User: The target is a short-chain dehydrogenase/reductase from Helicobacter: MANSGVKMGGDSISVAITGASSGIGRALALEFAKNHKSITLHIAGRNEARLQESKEQILLCNPTAKVLLQCFDVSSEKAVKQWCENIFQSRVDIVIMNAGVAMGEEQSAAKHSEICKINALGVAFGSFYALESMSRQEVISGKRGQIVFISSIAALLALPNAPSYSASKIFVKTLGESLSVGQSEVCVTTICPGFIRTPLTQFIHPLVPQMSVESAVRKMYKVIIKGRRYYAFPWWLAFGARFYNILPFWFKRAFVRMFHTMGSL

The starting nanobody, numbered sequentially along its chain: QVQLQESGGGLVQAGGSLRLSCAASGSLSDFIIMGWYRQAPGKEREFVAAISSSGRTNYADSVKGRFTISRDNAKNTVYLQMNSLKPEDTAVYYCAVQIRSRDEGLYWGQGTQVTVSS

Expert: All structures and outcomes here are computed predictions, and none has been checked by experiment.

User: The binder's CDR2 residue Ser53 hydrogen-bonds to target Glu56. If we make Ser53Arg, do we lose predicted affinity?

Expert: No, predicted affinity is about the same. Arginine only grazes Glu56, forming no salt bridge, and binder Leu106 loses contact with target Pro63. The starting design remains the best so far.

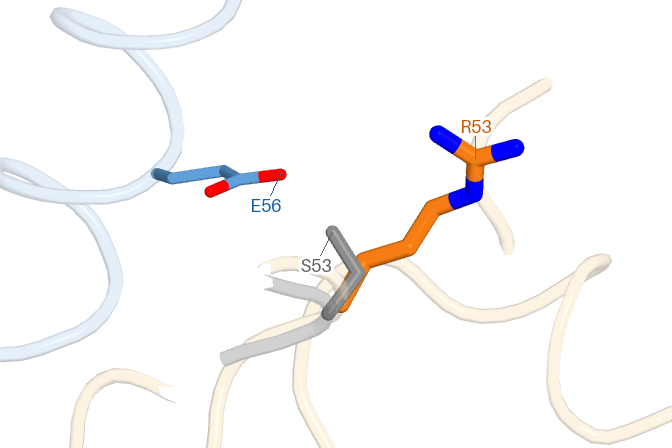
Ser53Arg beside target Glu56, with the old side chain gray, the new one orange and target residues blue. Throughout, dashed lines are the polar contacts of just the one model drawn; the discussion ignores those that don't recur across predictions.

User: Binder Ala50, in CDR2, brushes target Leu60. Does Ala50Asn weaken or strengthen predicted binding?

Expert: It weakens predicted binding and is dropped. The binder has no reliable placement, so new contacts are unknown; a larger, polar side chain may fit poorly beside leucine.

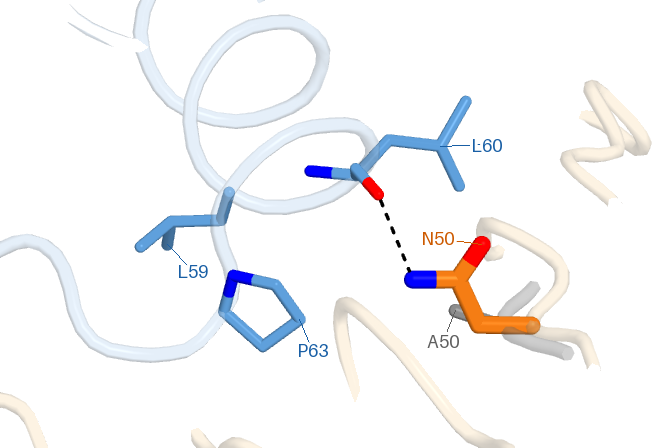
Ala50Asn with target Leu59, Leu60 and Pro63.

User: In the binder's CDR2, Ser52 rests against target Glu56 and Leu60, and Ser54 hydrogen-bonds to Glu56. What consequence does Ser52Phe+Ser54Asp have for predicted binding?

Expert: Predicted binding becomes much weaker, with no dependable pose, so both are discarded. Phenylalanine could crowd the site and aspartate could repel Glu56, but this step cannot separate them.

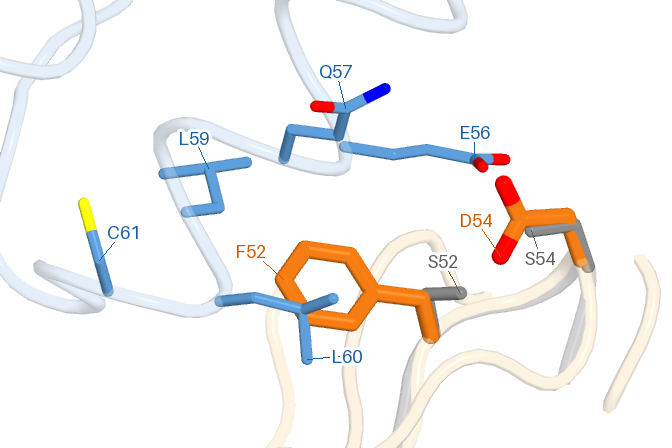
Ser52Phe+Ser54Asp laid onto the earlier pose, near target Glu56, Gln57 and Leu60.

User: Binder Ser54 bonds to target Glu56, and Leu106 in CDR3 lies against target Pro63. If we make Ser54Gly+Leu106Pro, do we lose predicted affinity?

Expert: No, it holds roughly steady in the model. Gly54 hardly reaches Glu56, while Pro106 touches target Pro63 and Thr64. Binder Gln98 gains a hydrogen bond to Pro63's backbone, and binder Ile32 leaves target Lys55. Gains and losses may cancel, and neither mutation is kept.

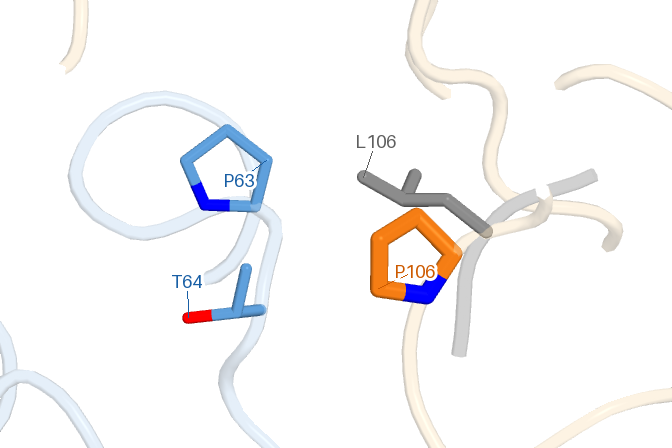
Leu106Pro with target Pro63 and Thr64.

User: The binder's CDR1 residue Ile32 sits against target Lys55, Glu56 and Leu59. Does Ile32Val weaken or strengthen predicted binding?

Expert: It weakens predicted binding, so isoleucine stays. The pose becomes uncertain. Valine is one carbon shorter and may cover this stretch of helix less well.

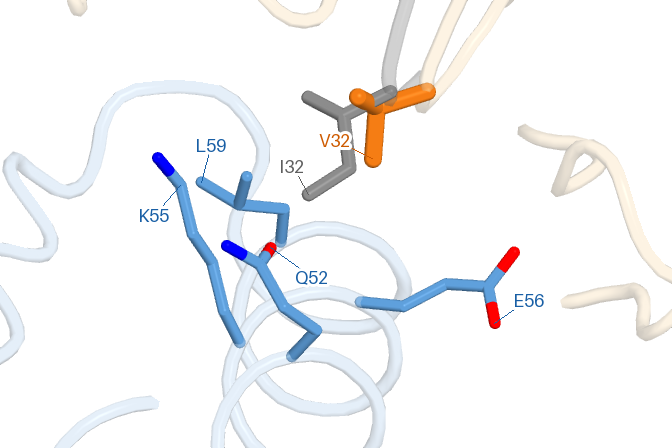
Ile32Val with target Gln52, Lys55, Glu56 and Leu59.

User: Binder Ile32 covers that helix, while Asp103 in CDR3 touches target Lys66 and Leu68. What does Ile32Arg+Asp103Met do to predicted binding?

Expert: Predicted binding becomes far weaker, with no trustworthy pose, and the pair is dropped. Putting a charge beside target Leu59 could hurt, as could removing an acid near the target's lysines.

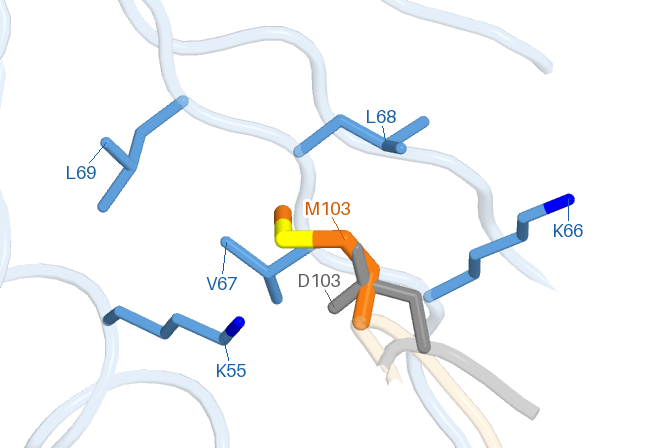
Asp103Met laid onto the earlier pose, near target Lys55, Lys66 and Leu68.

User: Binder Ser52 touches target Glu56 and Leu60. The binder's Arg56, also in CDR2, forms a salt bridge with that glutamate and leans on Leu60. If we make Ser52Phe+Arg56Ser, do we lose predicted affinity?

Expert: Yes, predicted affinity falls sharply, and neither is kept. The pose is unresolved. Serine cannot form the salt bridge, but both pairs containing Phe52 fare badly, casting suspicion on the ring.

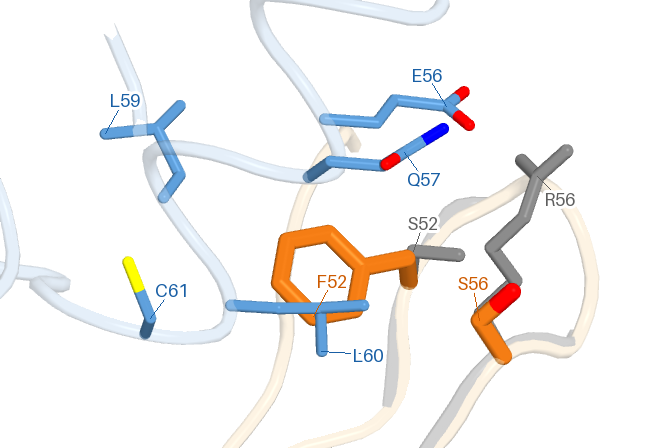
Ser52Phe+Arg56Ser laid onto the earlier pose, near target Glu56, Gln57 and Leu60.

User: Binder Gln98, in CDR3, contacts target Leu59. Does Gln98Trp weaken or strengthen predicted binding?

Expert: It greatly weakens predicted binding and is discarded. No convincing pose emerges. Although leucine often welcomes hydrophobic neighbors, a broad, rigid ring may not fit where flexible glutamine does.

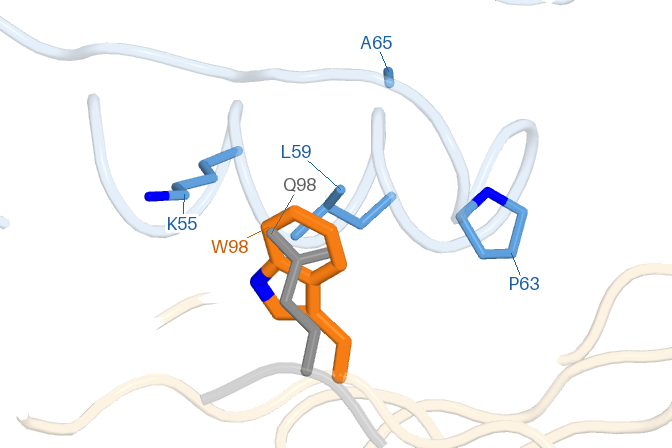
Gln98Trp with target Lys55, Leu59, Pro63 and Ala65.

User: Binder Ile32 meets target Lys55, Glu56 and Leu59, and binder Ser54 bonds to Glu56. What consequence does Ile32Val+Ser54Gly have for predicted binding?

Expert: Predicted binding becomes much weaker, the placement is unreliable, and both are dropped. The loss exceeds that with Val32 alone, suggesting that Ser54's hydrogen bond matters more once the packing at position 32 is trimmed.

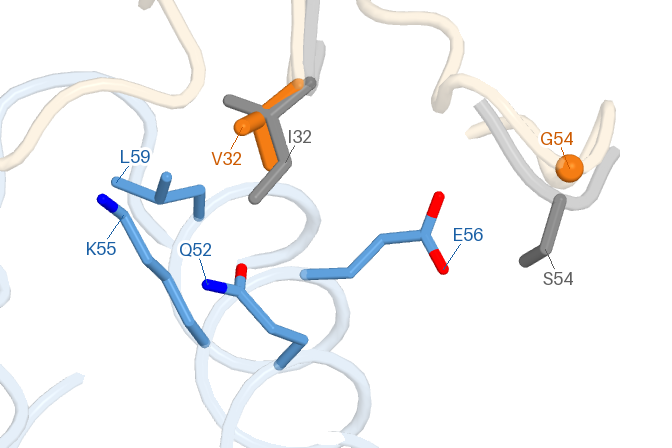
Ile32Val+Ser54Gly with target Gln52, Lys55, Glu56 and Leu59.

User: Binder Ile51, in CDR2, skims target Leu60, and binder Asp103 touches target Lys66 and Leu68. If we make Ile51Val+Asp103Ile, do we lose predicted affinity?

Expert: Yes, predicted affinity drops steeply, with no settled pose, so neither is kept. Both pairs that make position 103 hydrophobic do poorly, hinting that the acid is useful, though neither isolates it.

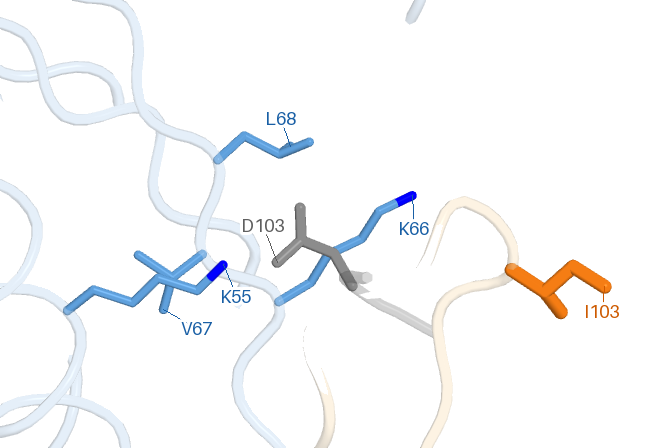
Asp103Ile laid onto the earlier pose, near target Lys55, Lys66 and Leu68.

User: Binder Ser52 lies against target Glu56 and Leu60. Does Ser52Phe alone weaken or strengthen predicted binding?

Expert: It weakens predicted binding severely, leaving no credible pose, so serine stays. There is probably too little room for a ring. This mutation could by itself account for both earlier losses involving it, so those say little about Asp54 or Ser56.

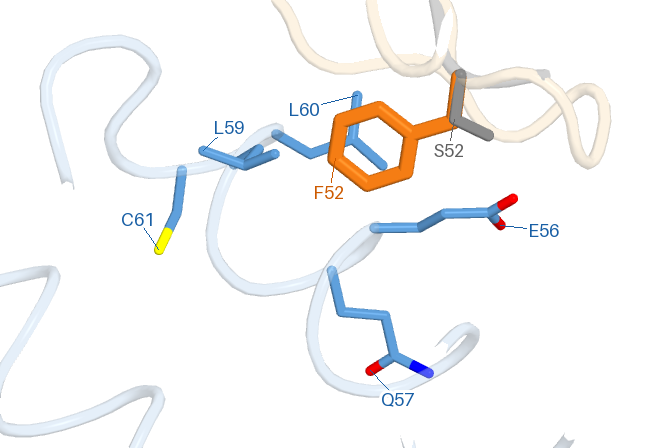
Ser52Phe laid onto the earlier pose, near target Glu56, Gln57 and Leu60.

User: The binder's CDR3 residue Arg100 just grazes target Lys55. What consequence does Arg100Ile have for predicted binding?

Expert: Predicted binding becomes stronger, making this the best design so far. Ile100 nestles against target Lys55, Glu56 and Leu59, and its backbone hydrogen-bonds to Lys55. Binder Gln98 gains a bond to target Pro63's backbone, while binder Ile32 gives up Lys55 and Leu59, and Tyr37 leaves Pro63. Replacing a positive charge near lysine with a hydrophobic group plausibly helps.

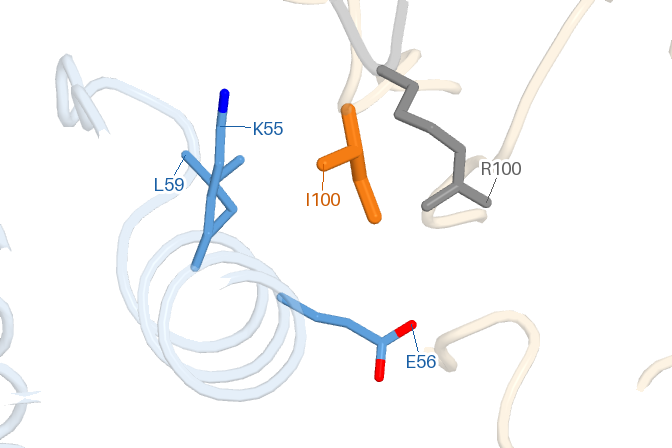
Arg100Ile with target Lys55, Glu56 and Leu59.

User: With Ile100 in place, binder Ser53 only brushes target Glu56. If we make Ser53Arg now, do we lose predicted affinity?

Expert: Yes, predicted affinity falls, and the mutation is set aside. Arg53 bonds to Glu56 through its backbone, and binder Ile32 gains helix contacts. However, binder Gln98 loses target Pro63, and binder Ile100 stops resting on target Lys55. Those losses may outweigh the gains.

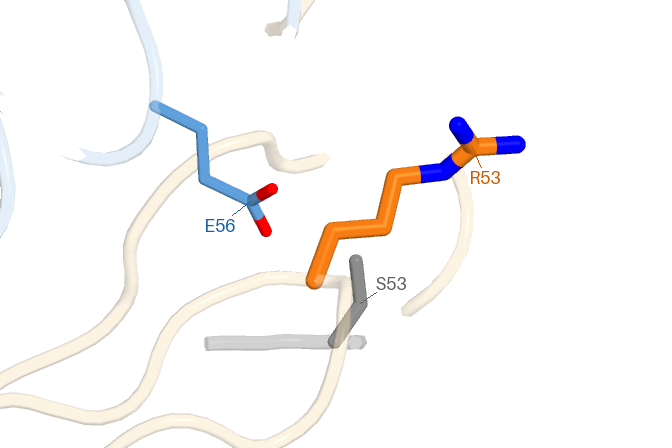
Ser53Arg in the Ile100 design, beside target Glu56.

User: Binder Gln98 now touches target Leu59 and Pro63 and hydrogen-bonds to Pro63's backbone. Does Gln98Arg weaken or strengthen predicted binding?

Expert: It strengthens predicted binding, giving a new best design so far. Arg98 stays against Leu59 and bonds to the backbones of both target Pro63 and Ala65. The pose shifts: binder Ile100 loses its packing on the helix, Ile32 picks up target Glu56 and Leu59, and Ile33 reaches Pro63. Long, flexible arginine can probably offer hydrogen bonds to the loop's carbonyls where tryptophan cannot fit.

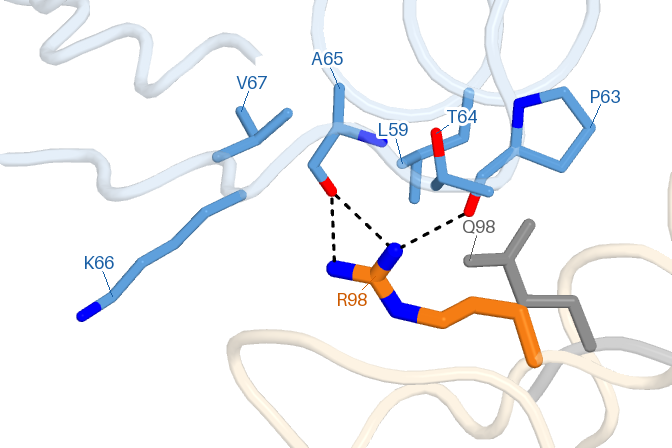
Gln98Arg with target Leu59, Pro63, Thr64 and Ala65.

User: In this pose binder Ser53 hydrogen-bonds to target Glu56, while binder Arg56 only skims target Glu56, Gln57 and Leu60. What does Ser53Arg+Arg56Gly do to predicted binding?

Expert: Predicted binding becomes stronger, and both join the best design so far. Arg53 bonds to Glu56 through its backbone, Gly56 scarcely meets Leu60, and binder Ser52 settles against Leu60. Binder Asp103 trades contacts with target Val67 and Leu68 for a salt bridge with Lys55, and binder Glu104 leaves target Lys66. Removing an underused arginine may let CDR2 sit better, but neither mutation is tested alone in this design.

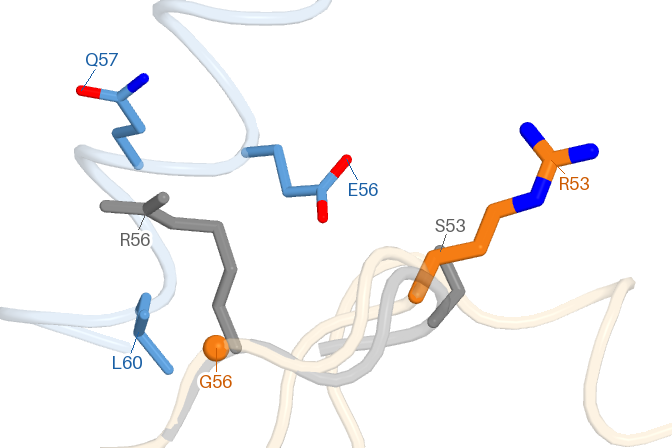
Ser53Arg+Arg56Gly with target Glu56, Gln57 and Leu60.

User: Binder Ile33, in CDR1, contacts target Leu59, Leu60 and Pro63. If we make Ile33Val, do we lose predicted affinity?

Expert: No, predicted affinity is essentially unchanged. Valine retains Leu59 and Pro63 but loses Leu60, a contact that seems dispensable here. Isoleucine stays.

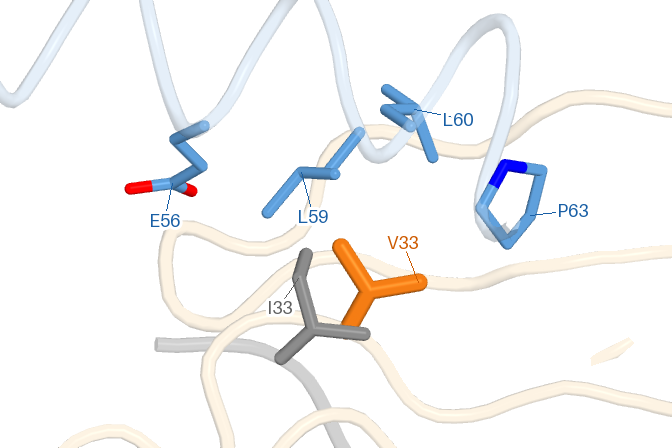
Ile33Val with target Glu56, Leu59, Leu60 and Pro63.

User: Which design is best overall, and what does this target want?

Expert: The best carries Ser53Arg+Arg56Gly+Gln98Arg+Arg100Ile. It is predicted to bind far better than the start, with a confidently modelled interface: QVQLQESGGGLVQAGGSLRLSCAASGSLSDFIIMGWYRQAPGKEREFVAAISRSGGTNYADSVKGRFTISRDNAKNTVYLQMNSLKPEDTAVYYCAVRIISRDEGLYWGQGTQVTVSS

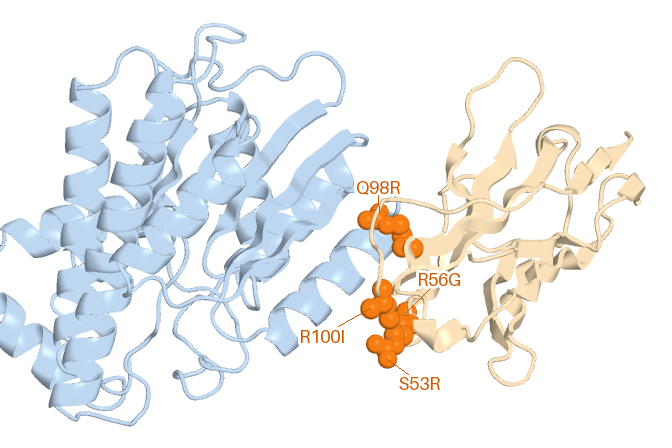
The final complex, with the target pale blue, the binder pale orange and side chains that differ from the start as orange spheres.

The predictions favor hydrophobic cover for target Leu59, Leu60 and Pro63, supplied by binder Ile32, Ile33, Phe47 and Leu106. Valine is tolerated at 33 but costly at 32 in the starting design. Isoleucine is preferred to arginine at 100, although its packing fades as the pose shifts.

Around that patch, they favor hydrogen-bond donors. Binder Ser52, Ser54 and the backbone of Arg53 engage target Glu56, Asn58 bonds to target Leu60's backbone, and Arg98 reaches the backbones of target Pro63 and Ala65. Binder acids Asp103 and Glu44 pair with target Lys55 and Lys37, respectively.

The predictions argue against bulky rings at binder positions 52 and 98, asparagine at 50 and, less certainly, hydrophobic replacements at 103. Arginine at 53 depends on context, appearing in an improved design only alongside Gly56 and Arg98.